# Editing a nanobody against a DUF596 protein

The starting design is a 121-residue nanobody, set against a mostly helical patch of a DUF596 domain-containing protein from Enterobacterales.

Target sequence: MLTNEEYKEITGAAELQALDSLWAYSIPDNRSPENFSFSERKEVFFYLLEKLLQEGRIRLAKNGVFLEGKLKEQVEMLRSRFPKNEIEMNDGAWFFYDRCPGGAVWFLPGRPPEWT

Starting nanobody: EVQLVESGGGLVQPGGSLRLSCAASGSIFDDYNKAWYRQAPGKGRELVAGIYIFDDTKYADSVKGRFTISRDNAKNTLYLQMNSLRPEDTAVYYCAFVSLGPLEEGNMDYWGQGTLVTVSS

Predicted structure:
């Protein structure tokens, strides 16, 4: 999927930002947008999201409340509601719609949680 | 109260196999990263194997290809299958769980009390 170096670079750039930024960076540097389908980008996005969750760097929350239930179930809810194409994604604006089940809360060492 | 209980340790000959189990409280199993650590006499504790919430695994170089970490969420149990055992695998083995963080010794939320594995002729 991604090299360890690509993972660190992308997640470093997306740190402390909303999930629309993670989506924006979900194209590896070695590929042009025209050669990288929406479905491939979605796979990269979820790969990054799962790693951030399991490493404890983020949690998902909506309207100031952390999502309930098991983390795998939260990810599957996001997958099931995820836009099917770029029109629905609306350049990343979808992450701020009511239909999006959650956004990122970042956890950095020695700092309080950062809500996006 | 959270408790981790290891079992399956014992005396085994070189080349033999053992399967370690770690039973955990049900409320903490699914959303924790999980690891096996070991501590040989006179040495520090070292990570042997880990399994993350989304099922990524990692292994110490010294055990790759010989040890397999696995879990059964329905039974709230973590396993370590240890094959082709060598005398240098002799140690007390600990399971350890952390809620969403790296598999580093200082980050672990819960530790078991350990199970002794002795590999000797």
């Amino acid at each position: 999927m991604l090299t360890n170096e690509e993972y660190k670079e992308i997640t470093g750039a997306a740190e402390l930002q909303a999930l629309d930024s993670l989506w924006a960076y979900s194209i590896p540097d070695n590929r042009s947008p025209e050669n990288f389908s929406f479905s491939e980008r979605k796979e990269v996005f979820f790969y990054l999201l799962e790693k951030l969750l399991q490493e404890g760097r983020i949690r998902l929350a909506k309207n100031g409340v952390f999502l309930e239930g098991k983390l795998k179930e939260q990810v599957e809810m996001l997958r099931s509601r995820f836009p099917k194409n770029e029109i629905e994604m609306n350049d990343g604006a979808w992450f701020f719609y009511d239909r999006c089940p959650g956004g990122a809360v970042w956890f950095l060492p020695g700092r309080p949680p950062e809500w996006t | 109260e959270v408790q981790l209980v290891e079992s399956g340790g014992g005396l085994v000959q070189p080349g033999g196999s053992l399967r370690l189990s770690c039973a955990a409280s049900g409320s903490i199993f699914d959303d924790y990263n999980k690891a096996w650590y070991r501590q040989a006499p006179g040495k520090g504790r070292e990570l042997v194997a880990g399994i993350y919430i989304f099922d990524d695994t990692k292994y110490a170089d010294s055990v790759k290809g010989r040890f397999t970490i696995s879990r059964d969420n329905a039974k709230n149990t973590l396993y370590l299958q240890m094959n082709s055992l060598r005398p240098e695998d002799t140690a007390v083995y600990y399971c350890a769980f952390v809620s969403l963080g790296p598999l580093e010794e200082g980050n672990m939320d819960y530790w078991g009390q350990g199970t002794l594995v002795t590999v000797s002729s």

Nothing here is measured: all structures and binding effects are computational predictions. Numbering is sequential along each chain, not by an antibody scheme.

The binder's CDR1 loop lies against target Q54, K70 and L71, while CDR3 reaches target G56. CDR2 covers target residues from E50 to Q54 and from L71 to V75. Each step edits the current lead, the best design so far.

## Step 1: G101S

Q: Binder G101, in CDR3, only grazes target Q54, E55 and G56. Is G101S predicted to weaken or strengthen the grip?

A: Strengthen it, and this becomes the current lead. Serine grazes the same residues, so contacts do not explain the gain. Being less flexible than glycine, it may steady the loop.

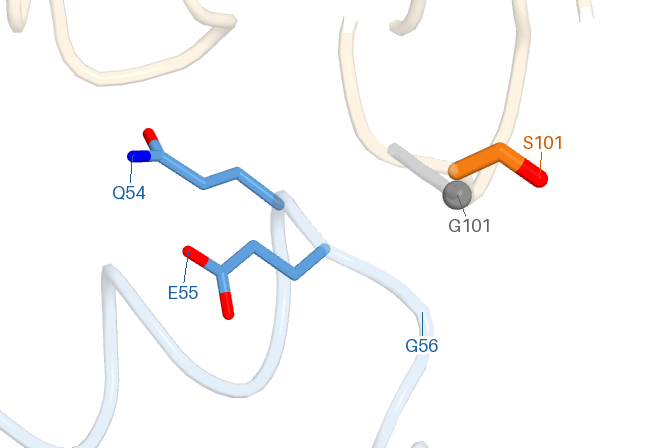
G101S near target Q54, E55 and G56, with the old side chain gray, the new one orange and target residues blue. These views use one predicted model apiece and draw its polar contacts as dashes; the text goes by what most predictions agree on, which may be fewer bonds.

## Step 2: L100K

Q: Binder L100, in CDR3, now rests against target G56 and R59. Could you tell me whether L100K is likely to hurt the interaction?

A: No, it probably stays about the same, and the lead stands. Lysine leans on target L71 but brings positive charge near target R59, effects that may cancel.

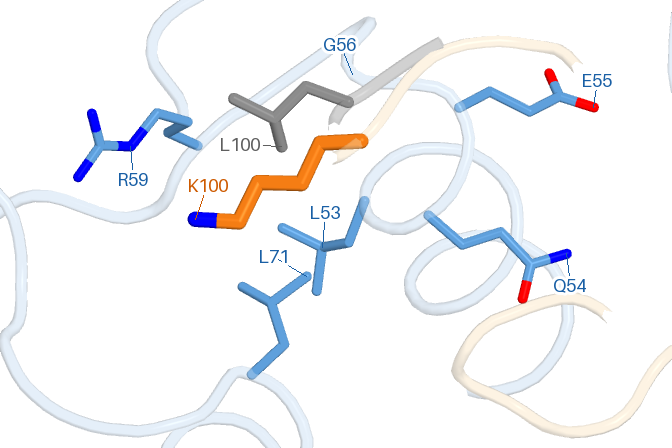
L100K with target G56, R59, L71 and their neighbours.

## Step 3: D30N

Q: Binder D30, in CDR1, lies against target K70 and forms a salt bridge with it. Does D30N weaken or strengthen predicted binding?

A: It weakens it, so the edit is dropped. Asparagine still touches the lysine but loses the salt bridge. With the shape nearly unchanged, the missing charge is the likely cause.

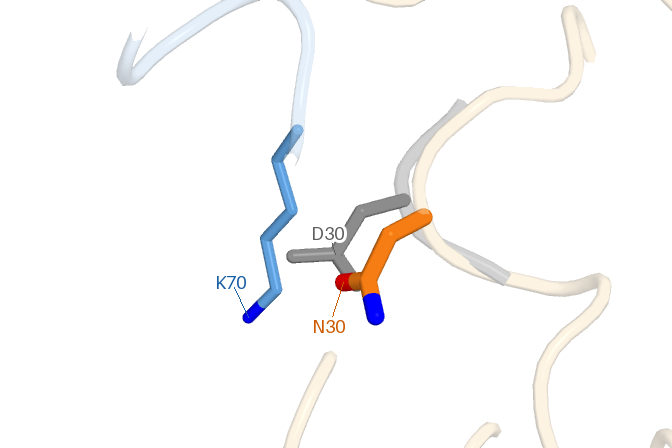
D30N beside target K70.

## Step 4: D31I

Q: Binder D31, in CDR1, contacts target K70 and L71 and hydrogen-bonds to the L71 backbone. Does D31I impair modelled binding?

A: Yes, severely, and it is discarded. No reliable bound arrangement emerges, plausibly because isoleucine's side chain cannot make that hydrogen bond.

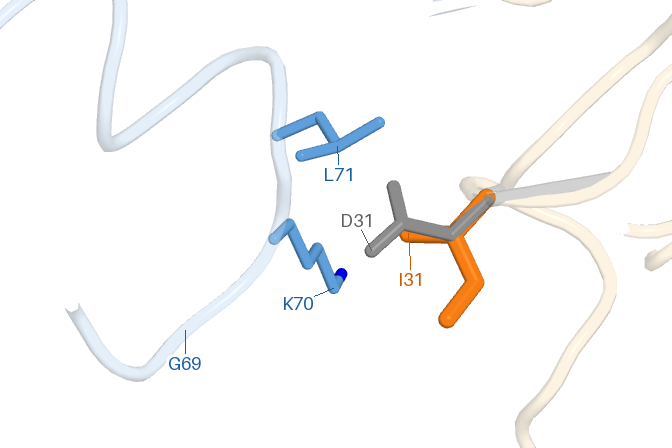
D31I laid onto the earlier design's pose, with target G69, K70 and L71.

## Step 5: F54T

Q: Binder F54, in CDR2, nestles among target E50, L53, Q54, L71, K72 and V75, with a backbone hydrogen bond to Q54. Could you advise whether F54T should loosen or tighten the grip?

A: It is predicted to loosen it greatly, so phenylalanine stays. The variant cannot be placed with confidence. Small, polar threonine probably leaves this partly hydrophobic pocket unfilled.

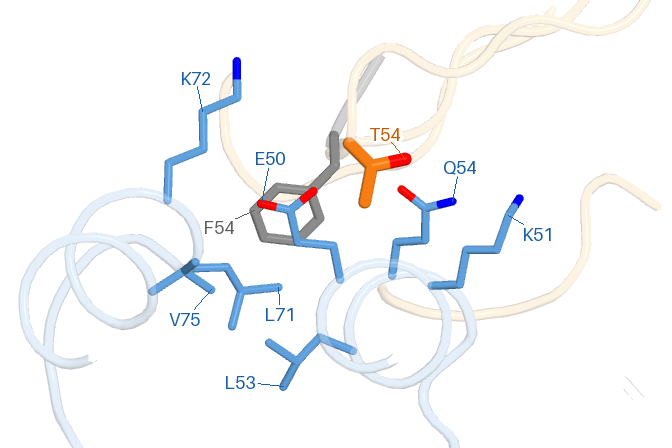
F54T laid onto the earlier design's pose, among target L53, Q54, L71, V75 and their neighbours.

## Step 6: L100F

Q: Binder L100 still rests against target G56 and R59. Is L100F likely to hurt the interaction?

A: No, the prediction is about level, and leucine stays. Phenylalanine merely brushes target E55 and G56, suggesting that extra hydrophobic bulk finds nothing to fill here.

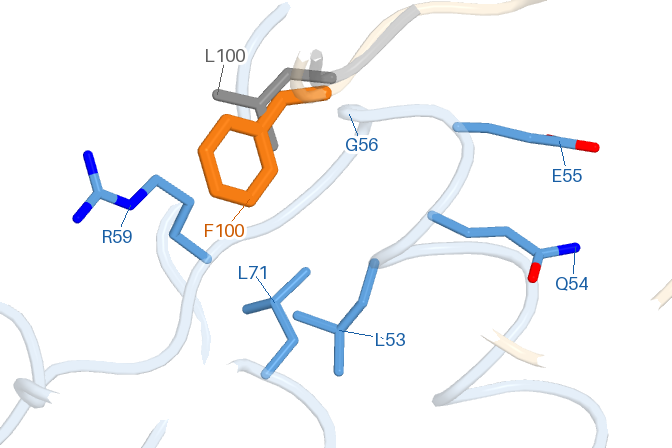
L100F with target E55, G56, R59 and their neighbours.

## Step 7: N33G

Q: Binder N33, in CDR1, hydrogen-bonds to the backbone of target Q54. Does N33G weaken or strengthen computed binding?

A: It weakens it sharply and is set aside. The model settles on no dependable complex. Glycine removes the side-chain amide, a likely anchor, and may also loosen the loop.

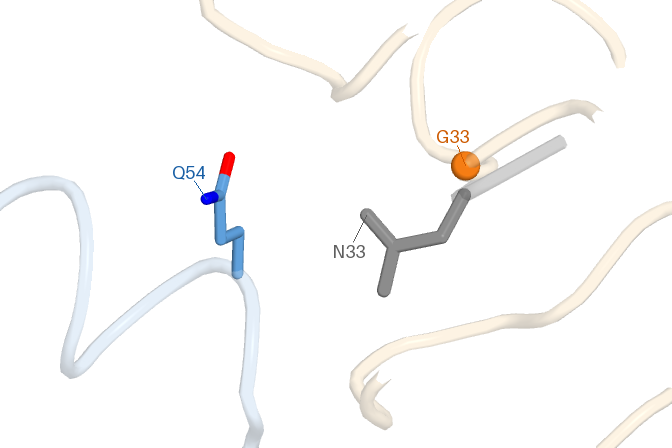
N33G beside target Q54.

## Step 8: D31V

Q: Binder D31 touches target K70 and L71, hydrogen-bonding to the latter's backbone. Does D31V impair predicted binding?

A: Yes, heavily, and aspartate is retained. As with isoleucine, the binder's placement becomes uncertain. Both replacements are branched and nonpolar, so lost hydrogen bonding, lost charge or awkward shape could be responsible.

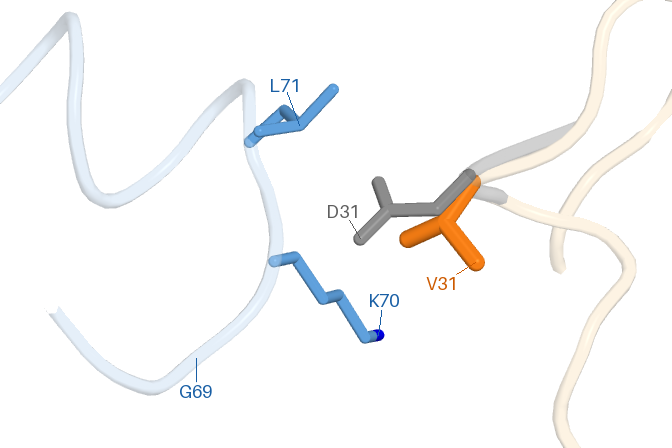
D31V laid onto the earlier design's pose, with target G69, K70 and L71.

## Step 9: Y52G

Q: Binder Y52, in CDR2, lies against target Q54. Would you expect Y52G to weaken or strengthen the grip?

A: The computed grip is far weaker, and the lead is unchanged. No trustworthy docking remains. The ring probably both covers the glutamine and supports the shape of CDR2.

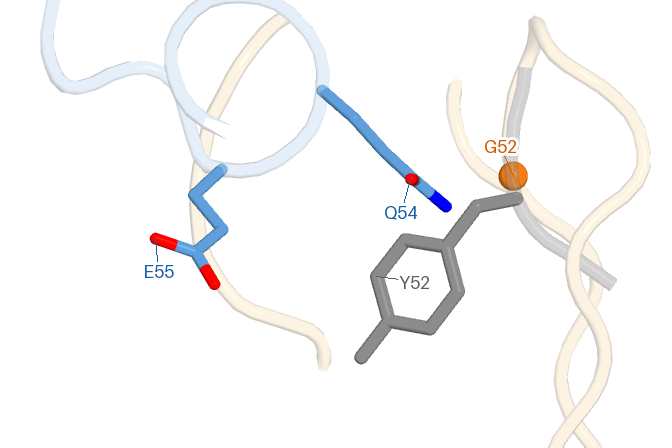
Y52G near target Q54 and E55.

## Step 10: L100P

Q: Binder L100 sits against target G56 and R59. Could you tell me whether L100P is likely to hurt the interaction?

A: No, it is predicted to help, and this becomes the current lead. Proline rests on target Q54, and binder S101 gains a backbone-to-backbone hydrogen bond with that residue. Since lysine and phenylalanine change little, the benefit plausibly comes from proline constraining the loop.

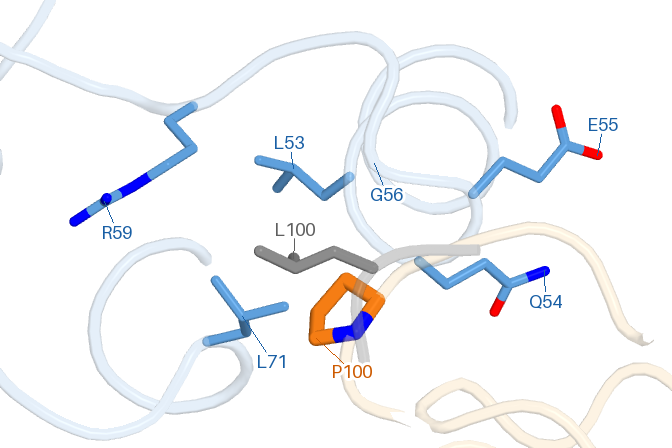
L100P with target Q54, G56, R59 and their neighbours.

## Step 11: S101N

Q: Binder S101 now hydrogen-bonds to target Q54, backbone to backbone. Does S101N weaken or strengthen modelled binding?

A: It weakens it, so serine stays. Asparagine bonds to target R59 instead, and binder P102 meets target G56, R59 and F107. However, binder D31 loses its bond to the target L71 backbone. The larger side chain seems to shift the binder, trading useful hydrogen bonds for less valuable contacts.

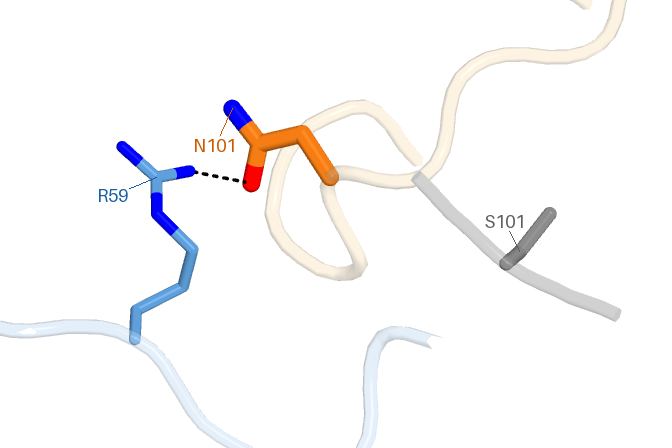
S101N near target R59, with the old binder laid onto the new pose.

## Step 12: F54D

Q: Binder F54 occupies the pocket lined by target L53, L71, V75 and their neighbours. Does F54D impair predicted binding?

A: Yes, drastically, and it is rejected. No convincing bound position is found. Aspartate lacks the ring's bulk and would put a charge among hydrophobic side chains, close to acidic target E50.

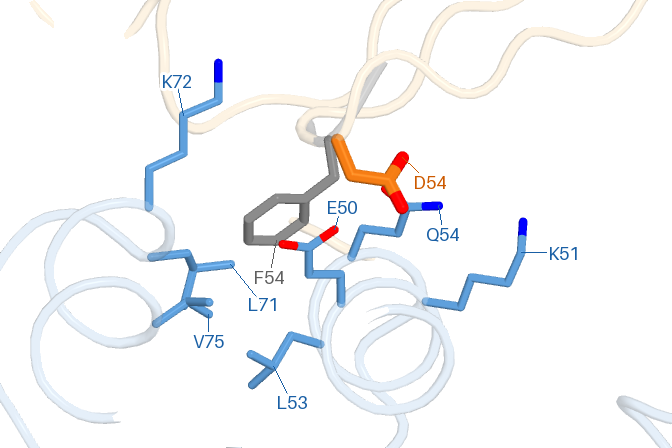
F54D laid onto the earlier design's pose, among target E50, L53, L71, V75 and their neighbours.

## Step 13: D30G

Q: Before this edit, binder D30 touches and salt-bridges target K70. Could you advise whether D30G should weaken or strengthen the grip?

A: The predicted grip weakens greatly, so aspartate remains. Glycine keeps no lasting contact with the target. Asparagine gives up the charge alone, whereas glycine also gives up packing and adds flexibility, which may explain the larger loss.

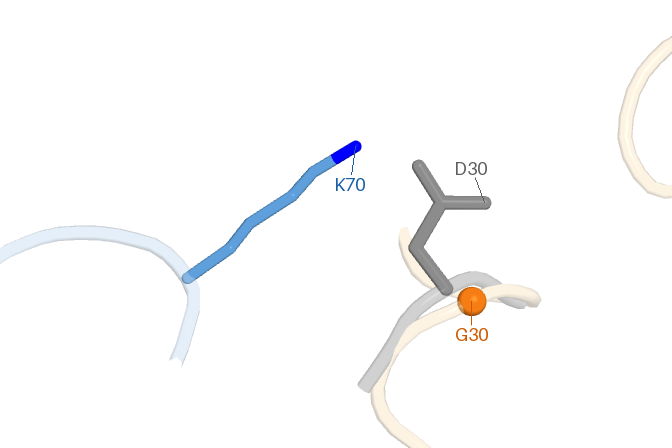
D30G beside target K70.

## Step 14: F54S

Q: Binder F54 lies between target L53 and Q54 on one side and L71, K72 and V75 on the other. Is F54S likely to hurt the interaction?

A: Yes, the predicted loss is large, and the edit is dropped. The binding geometry is again unresolved. Serine, threonine and aspartate are all small and polar, which points to a shared loss of hydrophobic filling.

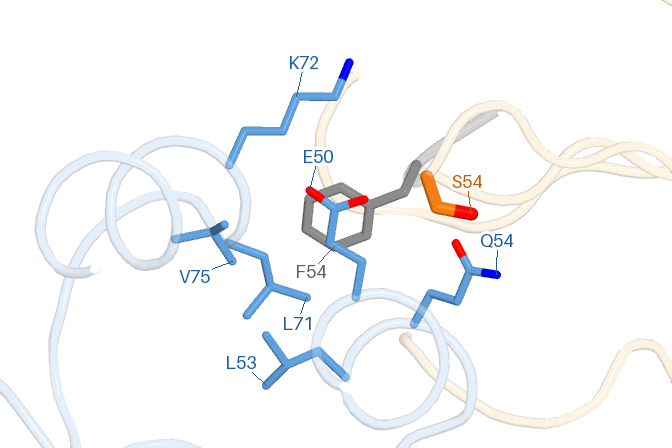
F54S laid onto the earlier design's pose, among target L53, Q54, L71, V75 and their neighbours.

## Step 15: K34M

Q: Binder K34, in CDR1, has no persistent contact with the target. Does K34M weaken or strengthen computed binding?

A: It strengthens it, and this becomes the current lead. Methionine makes no lasting contact either, so the interface offers no explanation. This position usually faces a nanobody's core, where an uncharged side chain might better support the loop.

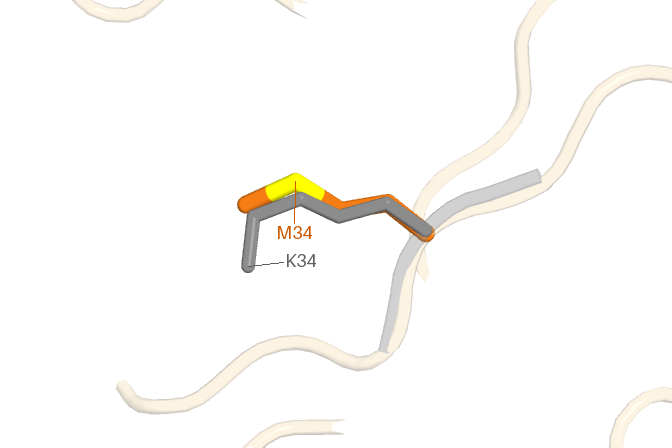
K34M, with no target residue close enough to draw.

## Step 16: S99R

Q: Binder S99, in CDR3, does not consistently touch the target. Does S99R impair predicted binding?

A: No, it is left essentially intact, and the edit is not carried forward. Arginine also finds no stable partner on the target, which probably accounts for the indifference.

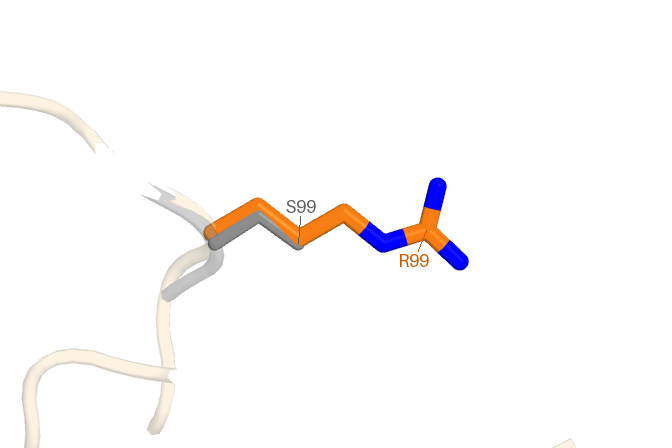
S99R, with no target residue close enough to draw.

## The final design

The best design overall carries G101S, L100P and K34M. Its predicted binding is far better than the starting design's, and its interface is modelled with confidence.

Final nanobody: EVQLVESGGGLVQPGGSLRLSCAASGSIFDDYNMAWYRQAPGKGRELVAGIYIFDDTKYADSVKGRFTISRDNAKNTLYLQMNSLRPEDTAVYYCAFVSPSPLEEGNMDYWGQGTLVTVSS

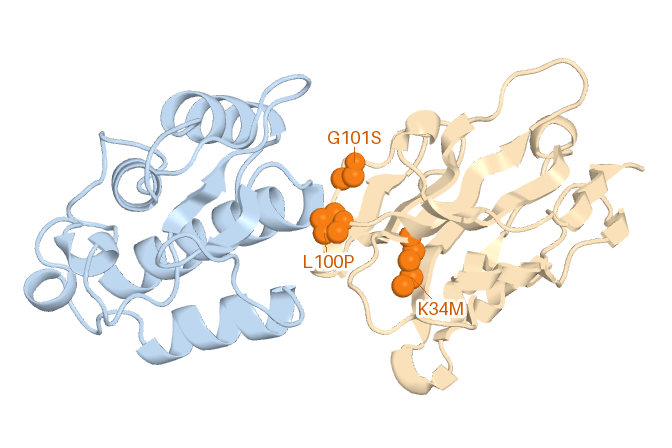
The whole final complex, with the target pale blue, the binder pale orange and side chains that differ from the start as orange spheres.

## What this target wants

The predictions favor a large hydrophobic side chain, here phenylalanine, at binder position 54, filling the pocket around target L53, L71 and V75. Target Q54 is the other focus: binder Y52, I53 and P100 lie against it, while binder N33, F54, D56 and S101 hydrogen-bond to it.

They also favor aspartate at binder 31, bonding to the target L71 backbone, and at binder 30, although its salt bridge to target K70 is not among the final model's contacts. Binder D55 and D56 pair with target K72 and K51, respectively, but their importance is untested.

Proline at binder 100, compact serine at 101 and methionine at 34 are preferred, perhaps because they shape the loops. The models advise against small polar residues at binder 54, branched nonpolar ones at 31, glycine at 30, 33 or 52, and asparagine at 30 or 101. Larger side chains at 99 or 100 bring no predicted gain.